# Side-chain swaps in a minibinder for DNA polymerase III subunit theta

The target is DNA polymerase III subunit theta from Enterobacterales.

Target sequence: MPHNLAARSREERDRINVDLAASGVAYKERMNMPVIPHEVEMQQPESQREYFRERLQHYRNASLQFPRGTDPVYFKEEGK

Starting binder: DDELEEIIDKLAKNFGVENLKEANIFLKKAKKIIKKFIKKDKKDEEKIAKAFIDLAEEIAKKNGIKPGSPKAILFLFLAIFLTDIIYRFFFQ

A model of the two together, with the target as the first chain:
Amino acid sequence: MPHNLAARSREERDRINVDLAASGVAYKERMNMPVIPHEVEMQQPESQREYFRERLQHYRNASLQFPRGTDPVYFKEEGK
Amino acid sequence: DDELEEIIDKLAKNFGVENLKEANIFLKKAKKIIKKFIKKDKKDEEKIAKAFIDLAEEIAKKNGIKPGSPKAILFLFLAIFLTDIIYRFFFQ
Repeated sequence: MPHNLAARSREERDRINVDLAASGVAYKERMNMPVIPHEVEMQQPESQREYFRERLQHYRNASLQFPRGTDPVYFKEEGK
Repeated sequence: DDELEEIIDKLAKNFGVENLKEANIFLKKAKKIIKKFIKKDKKDEEKIAKAFIDLAEEIAKKNGIKPGSPKAILFLFLAIFLTDIIYRFFFQ
């Protein structure tokens, strides 16, 4: 049977929203769009701010790894 | 109501792609993939990630989206977010 997110704790649901905020910040940074990461962090519940910082770093790092060999969605630029 | 659909809607709004046909196709197909993994109780994060990355690559190729372009990067963010959320919140 399909899992239902409504059965999750409030804290788990709040973490999904923090992940959305963190991924949005990383995306805007990658696209040179205006964003103030500290302002977004302060909008998160105080108990979730360390999680936000960890997820933000995660999405930043993932975006730098997009042309990497472990998960290539791209053509090989080097022609090897 | 299906919370997965709410998450997908929030994701589309978060990245501003409600009216981008390629992103809507990706998200619609990704939802079907997620439901298949949940129904079959597949707990392999690597297979989940590969399915989303393969889907992103398929859609990019069909639509002439260059690697490293804004749309290609957008699809990779969608894929990573879905992989992390689905694995962490549906299977752990």

All structures and outcomes here are computed, not measured, and real binding may differ.

## Step 1: K10N + F81T

Would the K10N + F81T variant bind less well than the starting design?

Prediction: No, it would bind far better, and it becomes the current lead. On binder helix 1, N10 gives up lysine's hydrogen bond to target N17 and only grazes L20. On helix 4, F81 lay against target D19 and L20, whereas the smaller T81 meets S23. The binder repositions, adding a salt bridge from its E6 to target R13. Shedding bulk may let it seat better, but neither swap is tested alone.

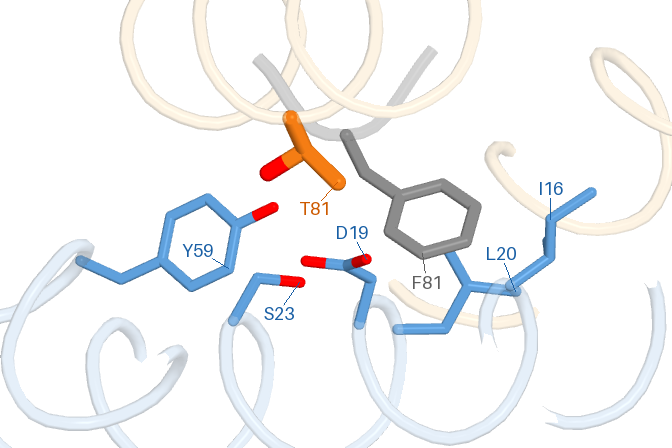
F81T near target D19, L20 and S23, with the old side chain gray, the new one orange and target residues blue. Throughout, dashed lines are the polar contacts of just the one model drawn; the discussion ignores those that don't recur across predictions.

## Step 2: I48L + S69G

Is the interaction likely to be reinforced by I48L + S69G?

Prediction: No, likely left as is, so neither swap is kept. Binder positions 48, in helix 3, and 69, in a loop, make no lasting target contact before or after.

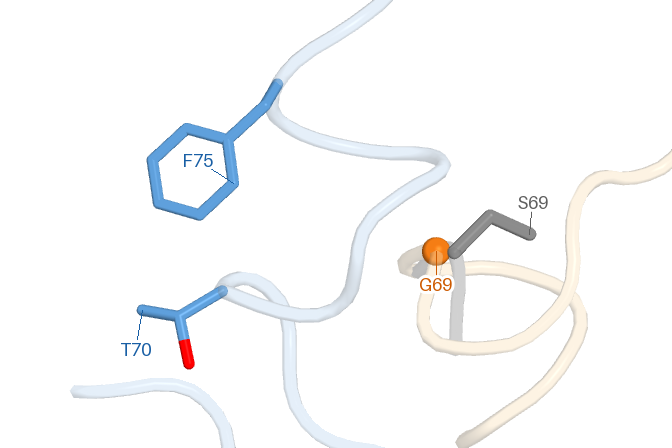
S69G with target T70 and F75.

## Step 3: L11S + F15Y

Would L11S + F15Y likely compromise the binder's hold?

Prediction: Unlikely; the hold probably stays the same, and the current lead stands. In helix 1, S11 rests against target L20, which leucine only brushed. Y15 keeps phenylalanine's contacts with target S23 and Y27 and adds a hydrogen bond to S23. The binder shifts and loses hydrogen bonds elsewhere, perhaps offsetting this.

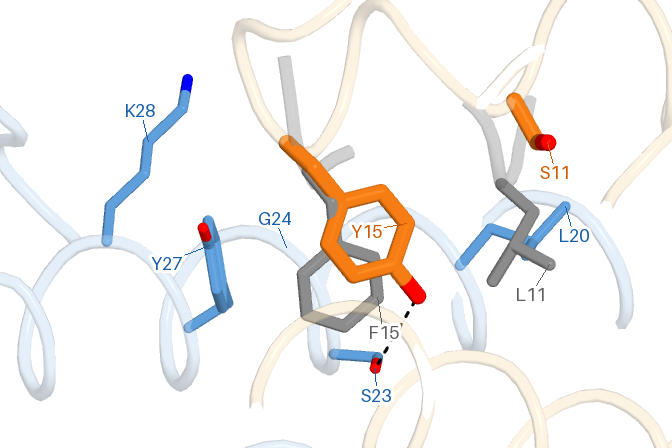
L11S + F15Y near target L20, S23 and Y27, with the old binder overlaid on the new pose.

## Step 4: S69G + A72V

So if I introduce S69G + A72V, does predicted binding go down?

Prediction: No, it goes up, and both swaps join the current lead. Neither the loop position nor position 72 in helix 4 steadily touches the target, so direct contacts do not explain the gain. Elsewhere, binder N10 forms a hydrogen bond to target N17. Glycine's flexibility or valine's bulk may adjust the binder's own shape.

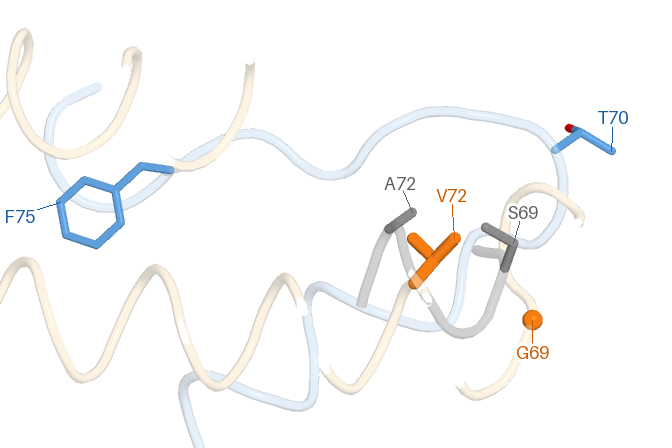
S69G + A72V with target T70 and F75.

## Step 5: I7K + F77H

Would one anticipate the I7K + F77H variant to bind less well than the current lead?

Prediction: Yes, much weaker binding is anticipated, and the pair is dropped. K7 in helix 1 still touches target I16 and adds a hydrogen bond to N17. H77 in helix 4 keeps phenylalanine's contacts with target A26, Y27, S63 and F66 but loses R30. The binder shifts, and its E3 loses a salt bridge to target R8. Both swaps put polar groups against largely nonpolar surfaces, so either could be responsible.

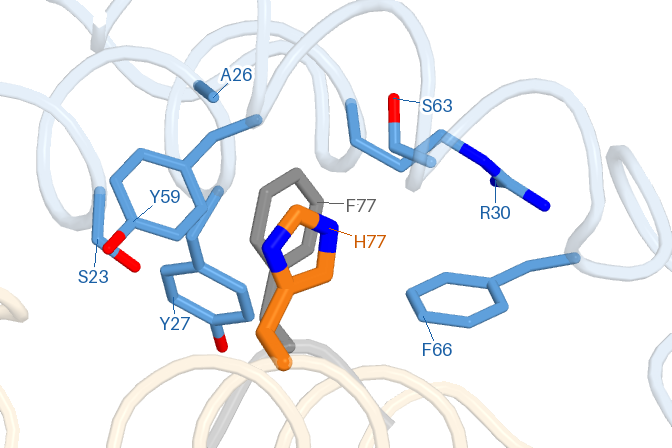
F77H among target A26, Y27, R30, S63 and F66.

## Step 6: L74N

Does predicted binding survive L74N intact?

Prediction: No, it weakens sharply, so leucine stays. Binder L74, in helix 4, lies against target Y27, while asparagine only skims Y27 and M31, and the binder moves. A polar amide is probably a poor replacement for leucine against this aromatic ring.

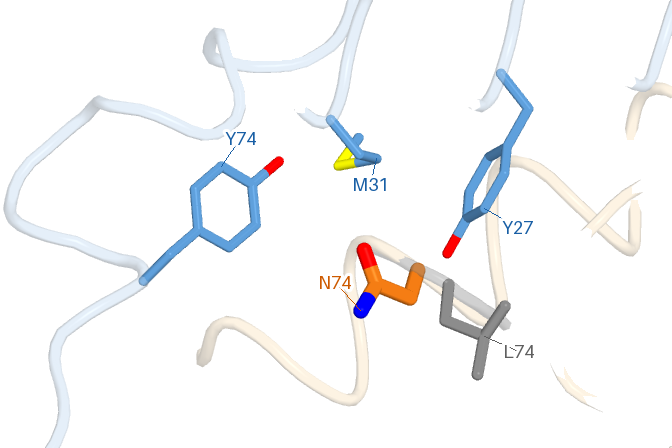
L74N near target Y27 and M31, with the old binder overlaid on the new pose.

## Step 7: I73T

Would the I73T variant bind less well than the current lead?

Prediction: No, it would bind better, and the swap is carried forward. In helix 4, isoleucine touched target R30 and M31. Threonine touches M31 and F66 and forms a hydrogen bond to target Y74. It probably suits this spot by keeping a branched shape for packing while offering a hydroxyl.

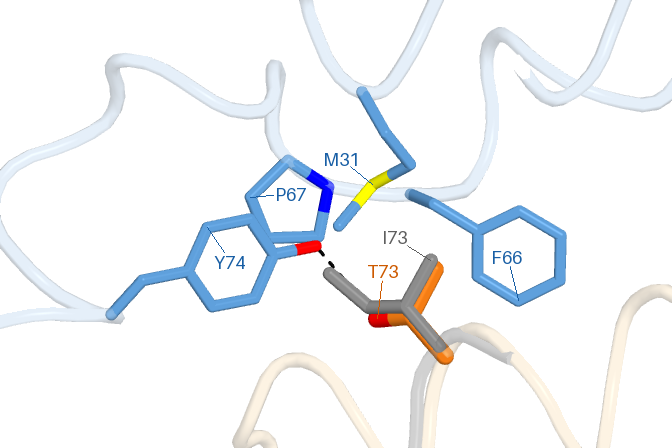
I73T near target M31, F66 and Y74, with the old binder overlaid on the new pose.

## Step 8: E3A + N14L

Is the interaction likely to be reinforced by E3A + N14L?

Prediction: No, likely undermined, so the current lead stands. In helix 1, A3 still touches target L5 but loses glutamate's salt bridge to R8. L14 retains asparagine's contacts with target L20 and A21 and its backbone hydrogen bond to K28. The lost charge pair is a plausible cause, though it is not isolated.

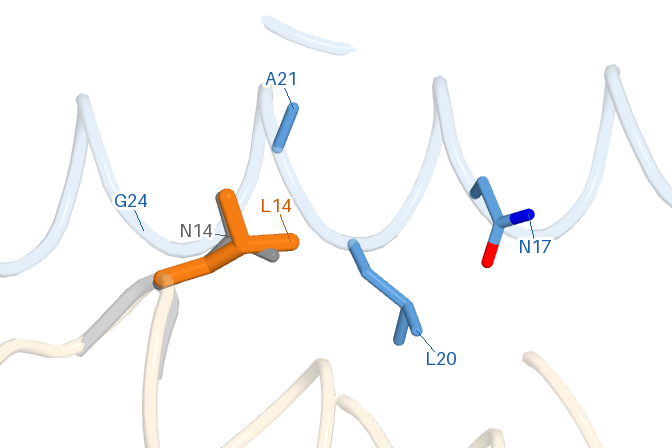
N14L near target N17, L20 and A21.

## Step 9: D1A + F89Y

Would D1A + F89Y likely compromise the binder's hold?

Prediction: Unlikely; the hold probably stays the same, and the pair is set aside. Binder position 1 has no steady target contact either way. Late in helix 4, Y89 keeps phenylalanine's packing against target E12, R15 and I16 and adds hydrogen bonds to D19 and Y51. These may merely replace bonds to water.

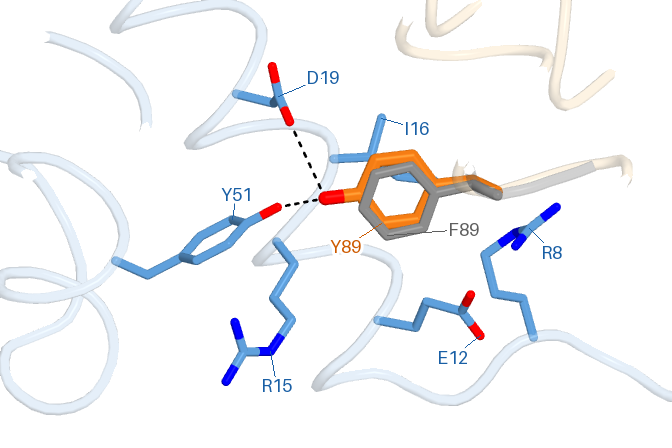
F89Y among target R15, I16, D19 and Y51.

## Step 10: D84I

So if I introduce D84I, does predicted binding go down?

Prediction: No, it holds steady, and the current lead is unchanged. Binder D84, in helix 4, forms a salt bridge with target R55 and a hydrogen bond to Y59, but sits near the like-charged D19. Isoleucine simply rests on Y59. Lost attraction and relieved repulsion may roughly cancel.

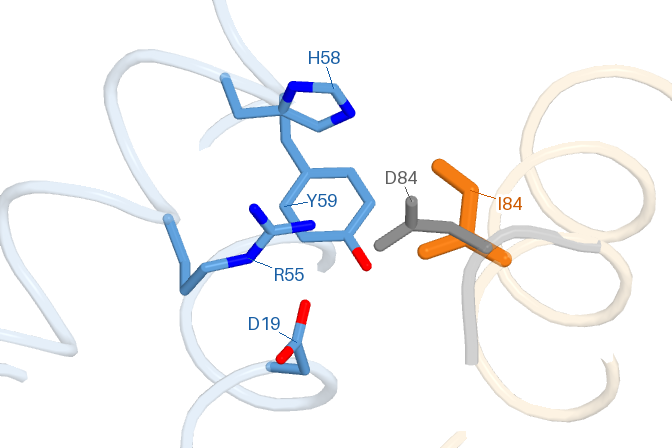
D84I near target D19, R55 and Y59.

## Step 11: F15Y

Would one anticipate the F15Y variant to bind less well than the current lead?

Prediction: No, comparable binding is anticipated, and phenylalanine stays. Either ring covers target S23, G24 and Y27. Tyrosine again forms a hydrogen bond to S23, suggesting that packing matters more here than the hydroxyl.

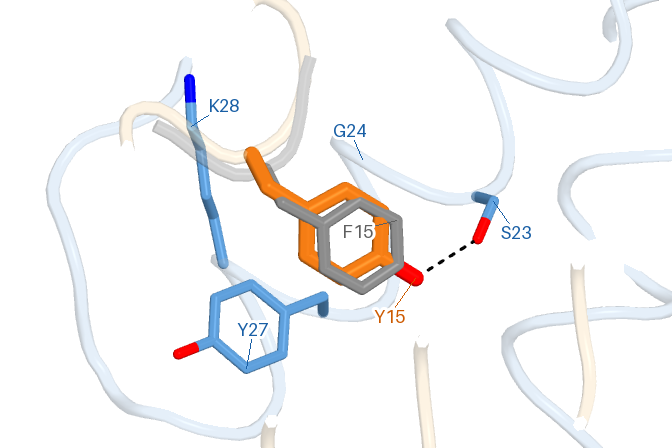
F15Y against target S23, G24 and Y27.

## Step 12: D84K

Does predicted binding survive D84K intact?

Prediction: Yes, intact but no better, so the swap is not kept. Lysine abandons aspartate's bonds to target R55 and Y59 and leans on H58. With acidic, nonpolar and basic residues all tolerated, that salt bridge looks dispensable.

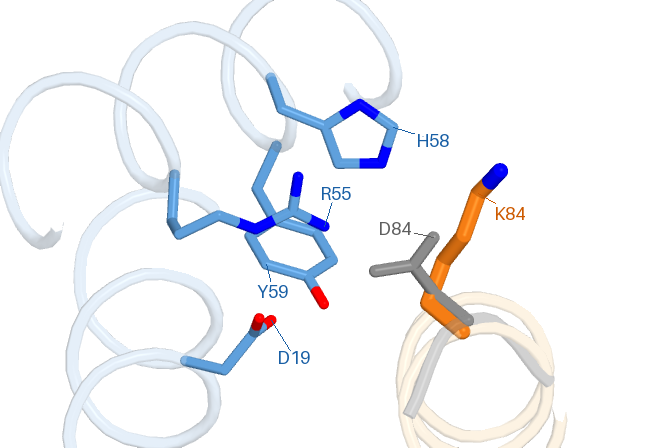
D84K near target R55, H58 and Y59.

## Step 13: I7T + I38L

Would the I7T + I38L variant bind less well than the current lead?

Prediction: No, about as well, and neither swap is adopted. Binder I7 packs against target I16 and L20, which threonine only grazes, so close packing here seems optional. Position 38, in helix 2, makes no lasting target contact with either residue.

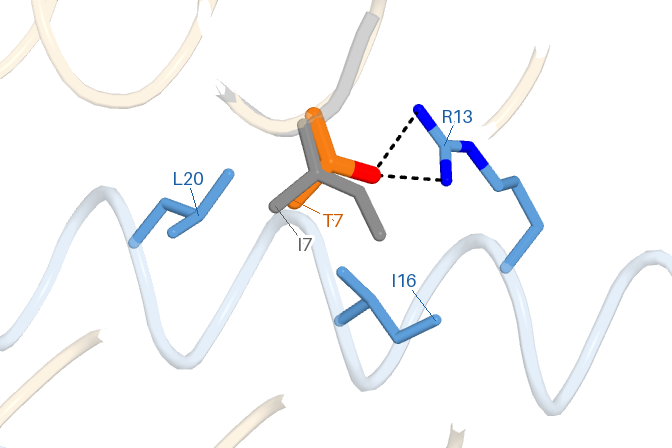
I7T near target I16 and L20.

## Step 14: I80T

Is the interaction likely to be reinforced by I80T?

Prediction: No, likely left as is, and isoleucine remains. Binder I80, in helix 4, rests on target F66, while the smaller threonine lightly brushes A62, Q65 and F66. Binder L76 and F77 also cover F66, which may cushion the loss.

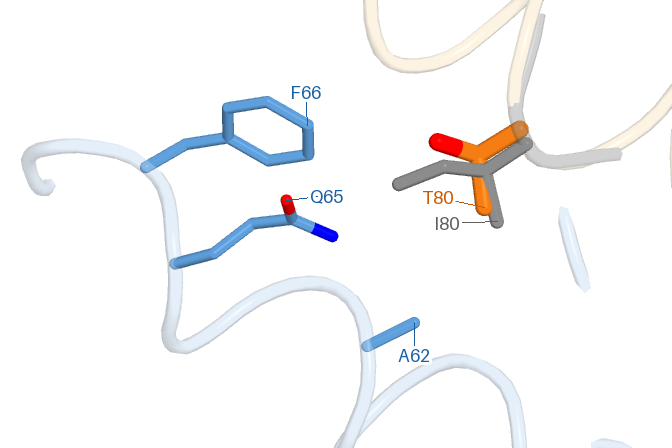
I80T near target A62, Q65 and F66.

## Step 15: E3L + F15P

Would E3L + F15P likely compromise the binder's hold?

Prediction: Yes, likely compromising it severely, so both are discarded. L3 trades glutamate's contact with target L5 and salt bridge to R8 for a contact with I16. P15 loses the ring's packing against target S23, G24 and Y27, and neighboring binder N14 loses its contacts too. Proline may distort helix 1, though the lost salt bridge could also contribute.

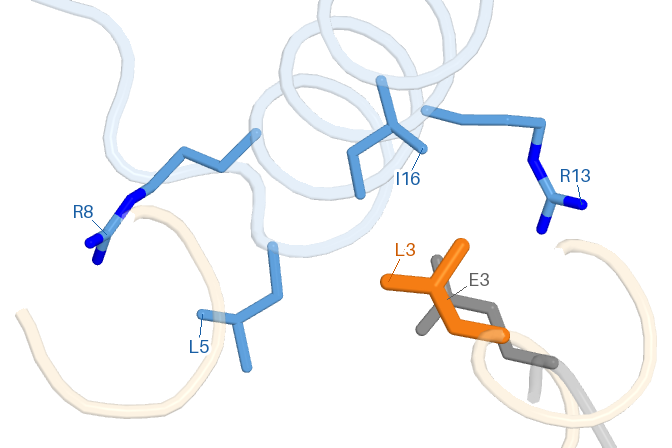
E3L near target L5, R8 and I16.

## Step 16: F15L

So if I introduce F15L, does predicted binding go down?

Prediction: No, it holds steady, leaving the current lead in place. Leucine loses phenylalanine's contact with target S23 but still covers G24 and Y27. A sizable nonpolar side chain apparently suffices without a ring.

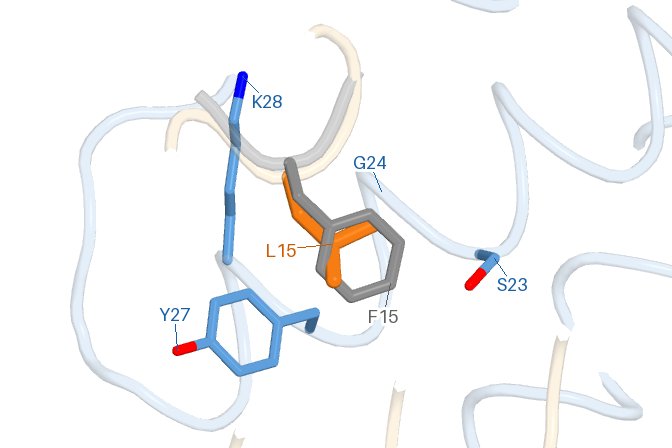
F15L near target S23, G24 and Y27.

## The final design

The best design overall comes from step 7 and carries K10N + S69G + A72V + I73T + F81T. It is predicted to bind far better than the start, with a confidently modelled interface.

Final binder: DDELEEIIDNLAKNFGVENLKEANIFLKKAKKIIKKFIKKDKKDEEKIAKAFIDLAEEIAKKNGIKPGGPKVTLFLFLAITLTDIIYRFFFQ

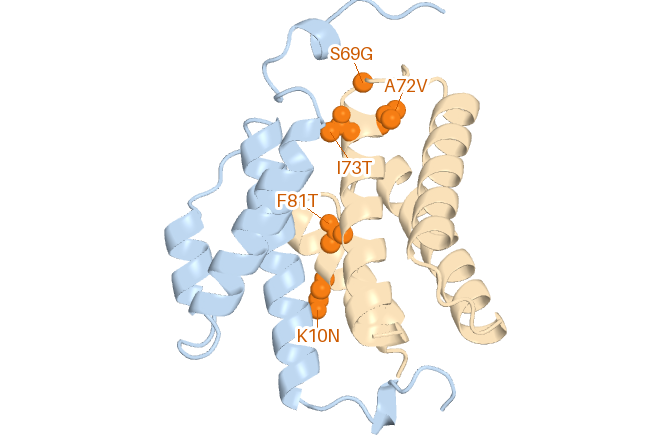
The final complex, with the target pale blue, the binder pale orange and side chains that differ from the start as orange spheres.

## What this target wants

The predictions favor a nonpolar center on binder helix 4, with L74 against target Y27 and F77 among A26, Y27, Y59 and F66. Beside it, they favor threonine at 73, bonded to target Y74. The smaller polar N10 and T81, which end up bonded to target N17 and S23, are favored as a pair, as are G69 and V72 outside the direct contacts.

On helix 1, position 15 accepts phenylalanine, tyrosine or leucine against target G24 and Y27. Glutamate at 3, facing target R8, looks worth keeping, though it is never changed alone. Binder positions 80, 84 and 89 tolerate the swaps tried, and extra hydrogen bonds do not reliably improve predicted binding.

The clearest thing to avoid is asparagine at 74. The predictions also disfavor I7K + F77H, E3A + N14L and E3L + F15P, which suggests caution about burying polar groups, removing the acid at 3 or putting proline into helix 1.